Q: The target is the putative mRNA interferase YoeB from Bacteroidota: MGYGKFQITFTEKAITHLSFWQKSGNKVIIKKIEQLPESISNTPAEGIGKPELLKHELAGRYSRRISHEHRIVYRVDGDTVYILSLKGNY

The starting nanobody, numbered sequentially along its chain, is: QVQLVESGGGLVQTGGSLRLSCAASGRLFKFFPSGWFRQAPGKEREFVSSISSNGGSTFYANSVKGRFTISRDNAKNTVYLQMNSLKAEDTAVYYCAAGYQATVGGEPILEVLYWGQGTQVTVSS

The two are predicted to dock like this:
């Protein structure tokens, strides 16, 4: 994979989730978390993990599946993608 | 999960050049903004330069604009600081950093999550 068109920035909340997963040692989830941001940076609205545009209080944000129980949630602002969450199902 | 190791420091005369390298470990480094800070003896650590995760945006402290250039090569997991026209006031320990971008008062700020151990730069007359 080459470098994406969009910058990736992790919020404080996303950083705490990333630390949680690294500490957990769950290799399956860690691998997904490494793969999803690369796909997101190339094509924020399309790609692996069944991208979905969220509604209601989360309108304007996207999610993709990490696992049955967990999603990556992000928003796009200009040329930057903000990763908002890496844990939980929305 | 991200470890940063700086290299390229040393002794150089005023007007000279040095290139610092920051080798990162960890597969997620390419998704973090990164940058350089420096600390002179008896002073607080100060921002020098930052670069976005994909290298598309760069920022510099006013004291180094036009003399220093930050770059990154995500295939090599490395960030560089090219330092030209060095002055005595550039003498400091230079630290590589990675983290996330925040905005304070309309200015982009690198909020640091990971620090390197530092490399000494000494500029003499």
């Amino acid at each position: 994979m080459g470098y994406g068109k969009f910058q990736i920035t992790f919020t404080e909340k996303a950083i705490t989730h990333l630390s949680f997963w690294q500490k957990s040692g769950n290799k399956v989830i860690i691998k997904k978390i490494e793969q999803l941001p690369e796909s997101i940076s190339n094509t924020p609205a399309e790609g692996i993990g069944k991208p979905e545009l969220l509604k209601h209080e989360l309108a304007g944000r996207y999610s993709r599946r990490i696992s049955h129980e967990h999603r990556i949630v992000y928003r796009v602002d200009g040329d930057t993608v903000y990763i908002l969450s890496l844990k939980g199902n929305y | 999960q991200v470890q940063l190791v700086e290299s390229g420091g040393g002794l150089v005369q005023t007007g000279g050049s040095l290139r610092l390298s920051c080798a990162a470990s960890g597969r997620l480094f390419k998704f973090f903004p990164s940058g350089w800070f420096r600390q002179a003896p008896g002073k607080e650590r100060e921002f020098v330069s930052s670069i976005s995760s994909n290298g598309g945006s760069t920022f510099y402290a006013n004291s180094v604009k036009g003399r220093f250039t930050i770059s990154r090569d995500n295939a090599k997991n490395t960030v560089y600081l090219q330092m030209n026209s060095l002055k005595a006031e550039d003498t400091a320990v230079y630290y590589c950093a990675a983290g996330y971008q925040a905005t304070v008062g309309g200015e982009p700020i690198l909020e640091v999550l990971y620090w390197g151990q530092g490399t000494q730069v000494t500029v003499s007359s």

A: All structures and binding changes discussed here are computed rather than measured.

Q: The first claim is that F31Y+S53V is predicted to bind better than the starting design, our baseline. Agree or disagree?

A: Disagree; it is predicted to bind worse. In the baseline, F31 in CDR1 rests against target I8, F10, P37 and E38, while S53 in CDR2 hydrogen-bonds to the target's I8 backbone. Valine lacks serine's hydroxyl, but the variant cannot be placed reliably, and neither mutation can be blamed alone.

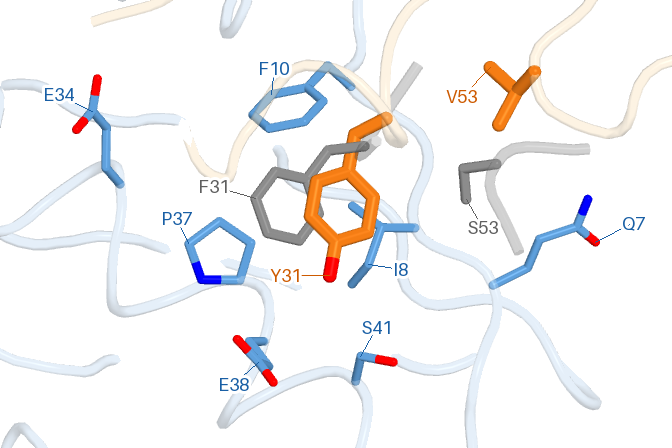
F31Y+S53V near target Q7, I8, F10, P37 and E38, with old side chains gray, new ones orange and target residues blue. In every panel, a dashed line is a polar contact in that particular model; the text counts only contacts that most of the models share.

Q: I need a binder at least as good as the baseline. Does L28F clear that bar?

A: Yes, its predicted binding is far better, making it the new baseline. This CDR1 leucine touches target L18 and E34; phenylalanine also reaches Q22, I30 and I33, probably covering this largely nonpolar helical patch more fully. Nearby, binder R27 gains contact with target I30, and binder K30 forms a salt bridge with target E34.

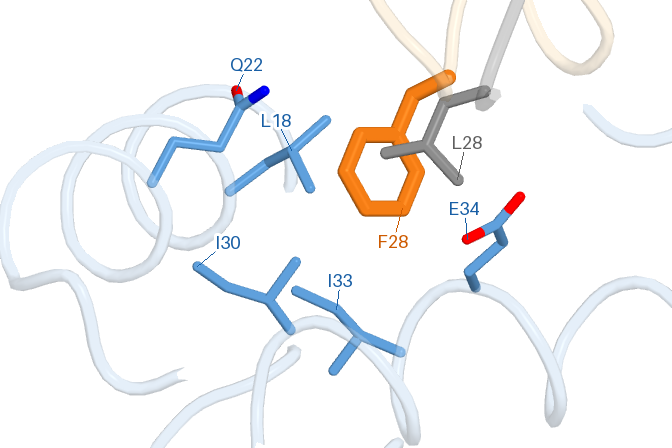
L28F with target L18, Q22, I30, I33 and E34.

Q: Is R27L worse at binding than the baseline?

A: Yes, it is predicted to be far worse. R27 in CDR1 lies against target I30 and pairs with the negative charge of E34. No dependable pose emerges with leucine, plausibly because it cannot make that salt bridge.

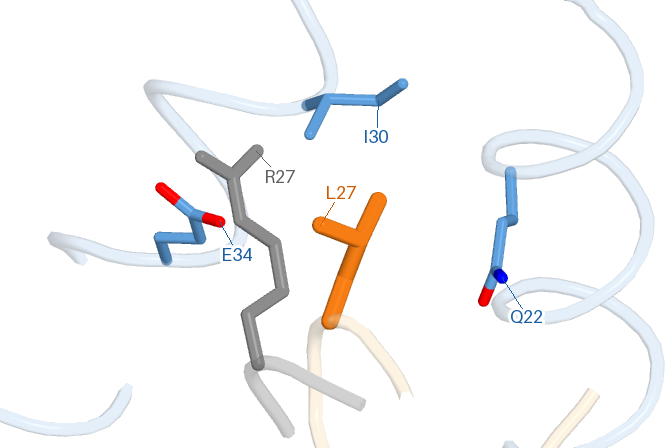
R27L with target Q22, I30 and E34.

Q: Is F31Y+L113T an improvement or a regression?

A: A large predicted improvement, so both mutations join the baseline. Tyrosine keeps the ring contacts with target I8, F10 and P37 and adds hydrogen bonds to the backbone of E34 and E38. In CDR3, the smaller threonine only grazes target I15, where leucine packs. The new bonds are an appealing explanation, but this trial does not separate the two mutations.

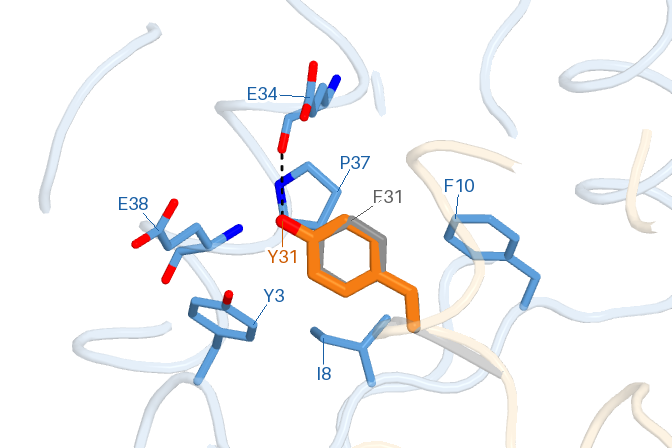
F31Y with target I8, F10, E34, P37 and E38.

Q: Is K30F expected to enhance or reduce affinity?

A: It is expected to reduce it sharply. K30 in CDR1 only brushes target E34 and E38 in this baseline, and the variant has no trustworthy pose, so contacts explain little. A positive side chain may suit these acidic neighbors better than a nonpolar ring.

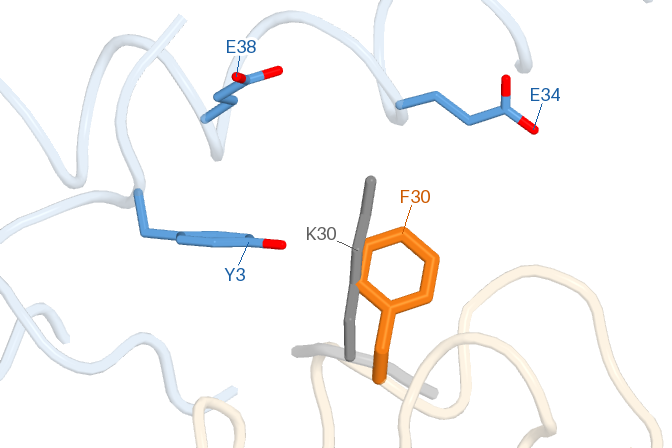
K30F with target Y3, E34 and E38.

Q: Suppose I claim F32M+S53G binds better than the baseline. Do you agree?

A: I disagree; modelled binding is far worse. F32 in CDR1 sits against target F10 and L18, whereas methionine hardly reaches L18. Glycine loses serine's hydrogen bond to the target's I8 backbone. Either loss could be responsible.

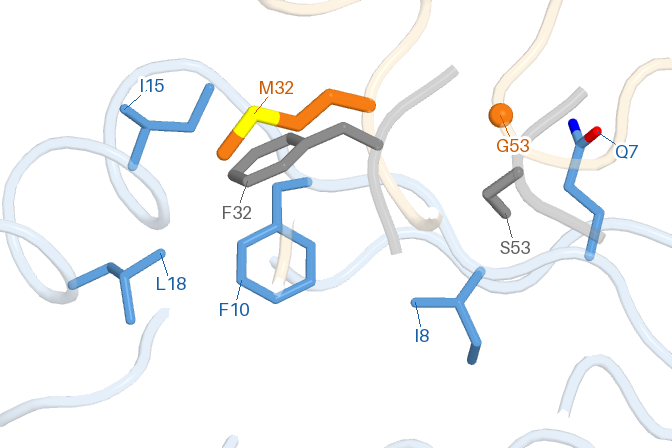
F32M+S53G with target Q7, I8, F10 and L18.

Q: Does S52Y at least match the baseline?

A: Yes, it surpasses it in predicted binding and is carried forward. This CDR2 serine contacts only target Q7. Tyrosine keeps that contact and extends to the target's loop residue D79, packing against it and forming a hydrogen bond. Its length and polar tip seem to suit the gap. Binder K30 also regains its salt bridge with target E34.

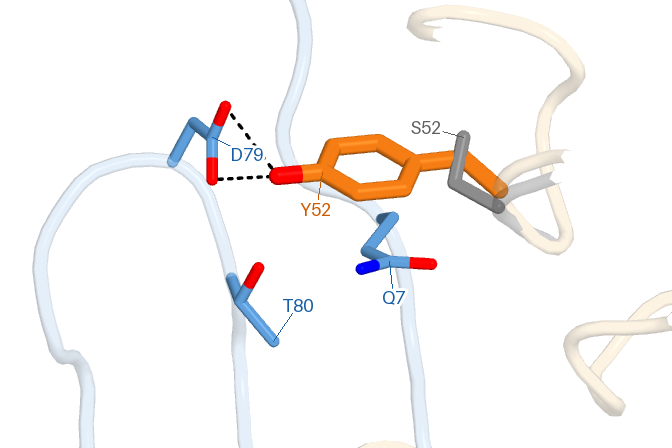
S52Y with target Q7, D79 and T80.

Q: Does Y52W bind worse than the baseline?

A: Yes, far worse in the predictions. Tryptophan still meets target Q7 but loses both the packing and the hydrogen bond with D79, suggesting that aromatic bulk alone is not enough.

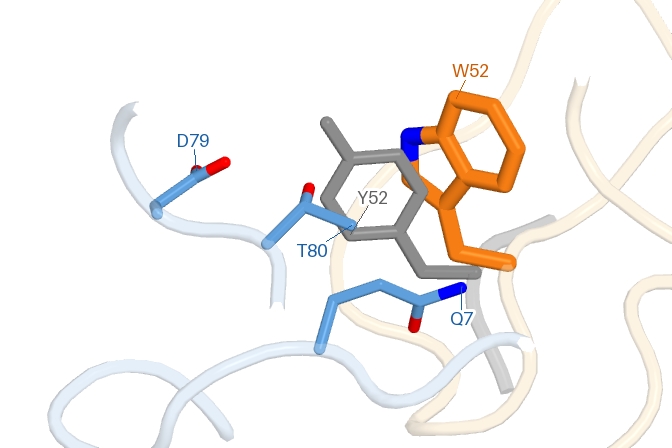
Y52W with target Q7, D79 and T80.

Q: For binding, is F28W+F32V a step forward or back?

A: A large predicted step back. Binder F28 contacts the helical patch around target I30 and I33, while F32 covers target F10, I15 and L18. Tryptophan might crowd one site and valine underfill the other, but the variant's placement is too uncertain to tell.

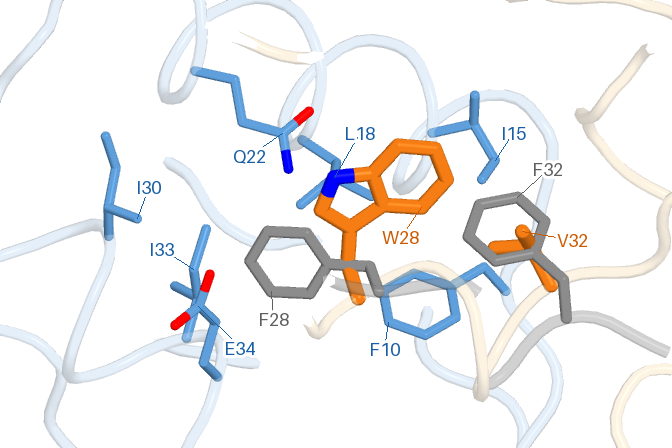
F28W+F32V with target F10, I15, L18, I30 and I33.

Q: Should F28L+F32L raise or lower affinity?

A: It is expected to lower it greatly. Binder residue 28 loses target Q22, I30 and I33 while picking up P37, and residue 32 retains only target F10. The nanobody shifts, and its R27 and K30 lose their salt bridges to target E34. Together, the smaller side chains appear unable to hold CDR1 in place.

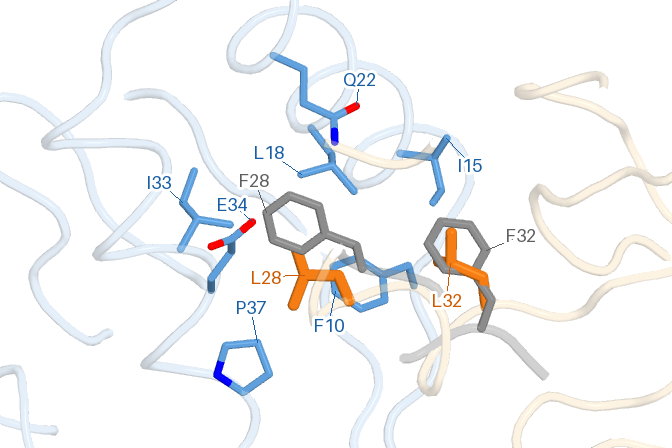
F28L+F32L with target F10, I15, L18, I33, E34 and P37.

Q: The claim is that S53D makes a better binder. Agree or disagree?

A: Disagree; computed binding is far worse. Binder S53 hydrogen-bonds to target Q7 and the backbone of I8, and aspartate yields no reliable pose. Its charged side chain cannot donate a hydrogen bond as serine does, which may matter against this strand.

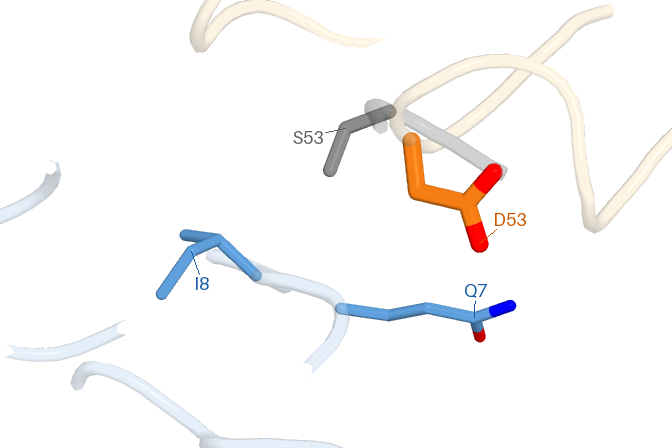
S53D with target Q7 and I8.

Q: Is F28L alone at least as good as the baseline?

A: No, its predicted binding falls short. Leucine keeps target L18, I33 and E34 but gives up Q22 and I30. This reversal supports the idea that phenylalanine's extra reach matters.

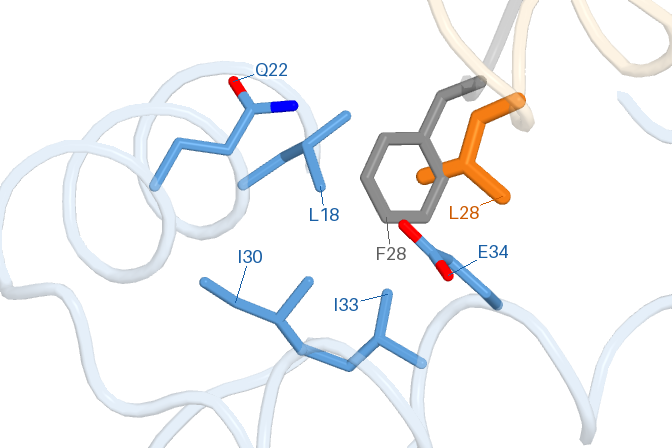
F28L with target L18, Q22, I30, I33 and E34.

Q: Is Y52I a weaker binder than the baseline?

A: Yes, it is modelled as much weaker. Isoleucine scarcely meets target Q7 and loses D79 altogether, probably because it has neither tyrosine's length nor its hydroxyl. Binder F28 also loses contact with target Q22 and I30.

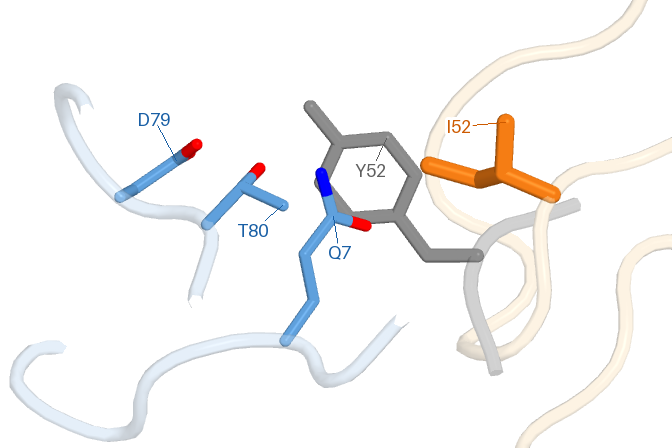
Y52I with target Q7, D79 and T80.

Q: Does P33A bring an improvement or a regression?

A: A large predicted regression. P33 in CDR1 leans on target T9, and the alanine variant cannot be positioned with confidence. Proline restricts the backbone, so it may also shape the loop that presents binder Y31 and F32.

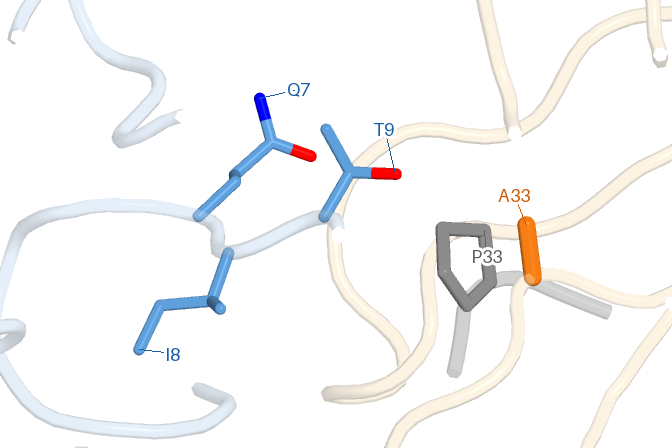
P33A with target Q7, I8 and T9.

Q: Is N54Q expected to be affinity-enhancing or affinity-reducing?

A: It is expected to be strongly reducing. Both amides at this CDR2 position touch target Q7, so the local contacts do not explain it. Farther away, target E34 loses its salt bridge with binder K30 and its packing with binder Y31.

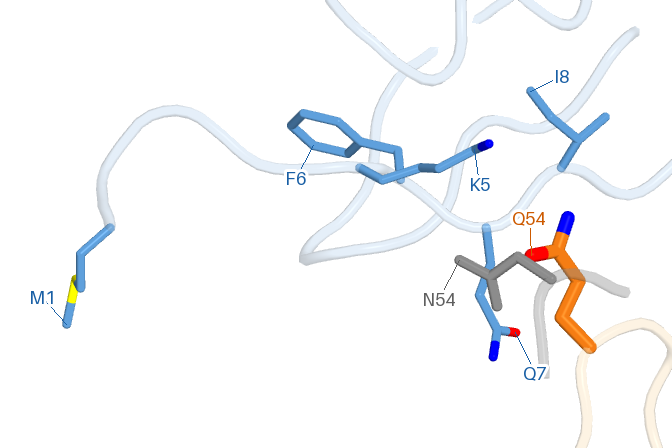
N54Q with target K5, F6, Q7 and I8.

Q: Would you agree or disagree that Y31H binds better than the baseline?

A: Disagree; it is predicted to bind far worse. Histidine retains target I8, F10 and P37 but loses the packing against E34 and the hydrogen bonds to the E34 and E38 backbone. It is probably too short to reach where tyrosine's hydroxyl does.

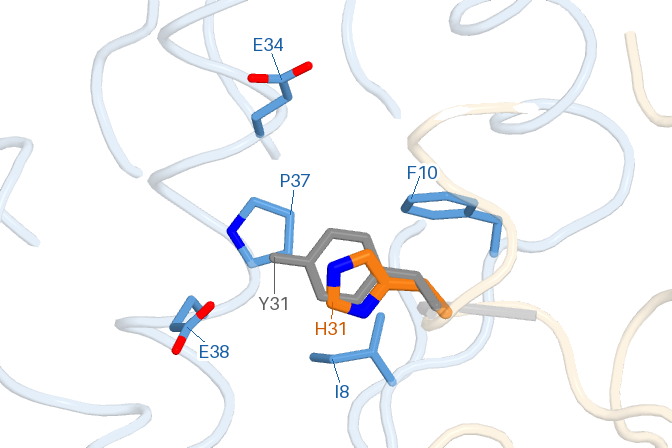
Y31H with target I8, F10, E34, P37 and E38.

Q: Does Y100K meet the bar set by the baseline?

A: Yes, it roughly matches it in predicted binding, though the baseline keeps tyrosine. Y100 in CDR3 lies against target E12 and I15. Lysine touches target F10, T11 and I15 and forms a salt bridge with E12, while binder Q101 loses its hydrogen bond to target Y82. The gains and losses may cancel.

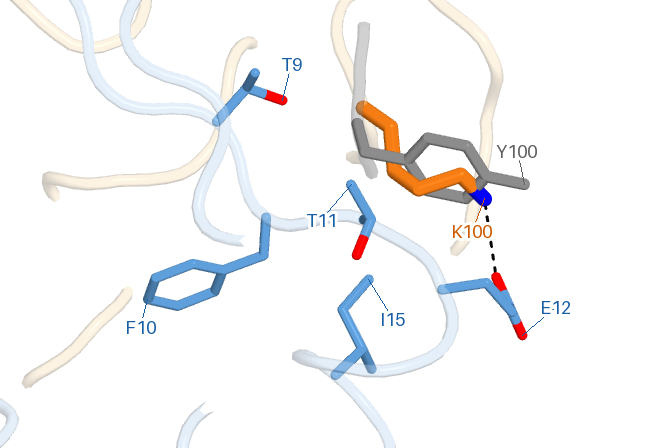
Y100K with target F10, T11, E12 and I15.

Q: Which design is best overall?

A: L28F+F31Y+S52Y+L113T, which has a confidently modelled interface and is predicted to bind far better than the start. Its sequence is: QVQLVESGGGLVQTGGSLRLSCAASGRFFKYFPSGWFRQAPGKEREFVSSIYSNGGSTFYANSVKGRFTISRDNAKNTVYLQMNSLKAEDTAVYYCAAGYQATVGGEPILEVTYWGQGTQVTVSS

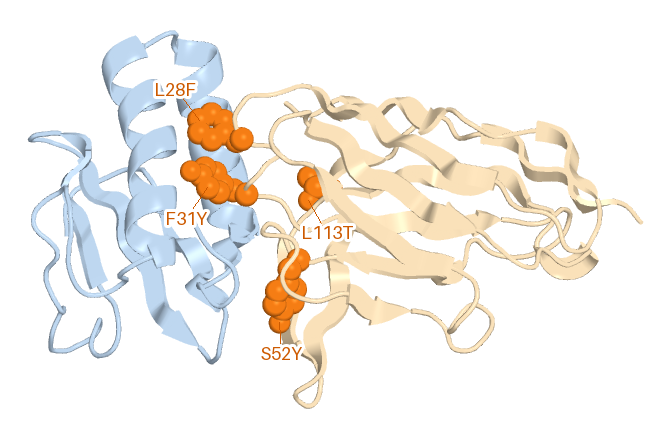
The final complex, with the target pale blue, the binder pale orange and side chains that differ from the start as orange spheres.

Q: What does this target want from a binder?

A: The predictions favor an aromatic CDR1 over the target's nonpolar surface. Binder F28 covers the helical patch of target L18, I30 and I33, and binder F32 covers target F10, I15 and L18. Binder Y31 combines packing against target I8, F10 and P37 with backbone hydrogen bonds. Beside these rings, positive side chains at binder 27 and 30 complement target E34, and proline is preferred at binder 33.

In CDR2, they favor precisely placed polar groups: tyrosine at 52 to reach target D79, serine at 53 to bond with the target's Q7 and I8, and asparagine at 54. In CDR3, Q101 hydrogen-bonds to the target's strands but is never varied, position 100 accepts tyrosine or lysine, and T113's own contribution is unresolved.

They disfavor swapping the CDR1 charges for nonpolar groups, shrinking the rings at binder 28 or 31, or putting an acid at 53. Even conservative-looking mutations such as Y52W and N54Q carry large predicted costs, suggesting that exact reach matters as much as chemical class.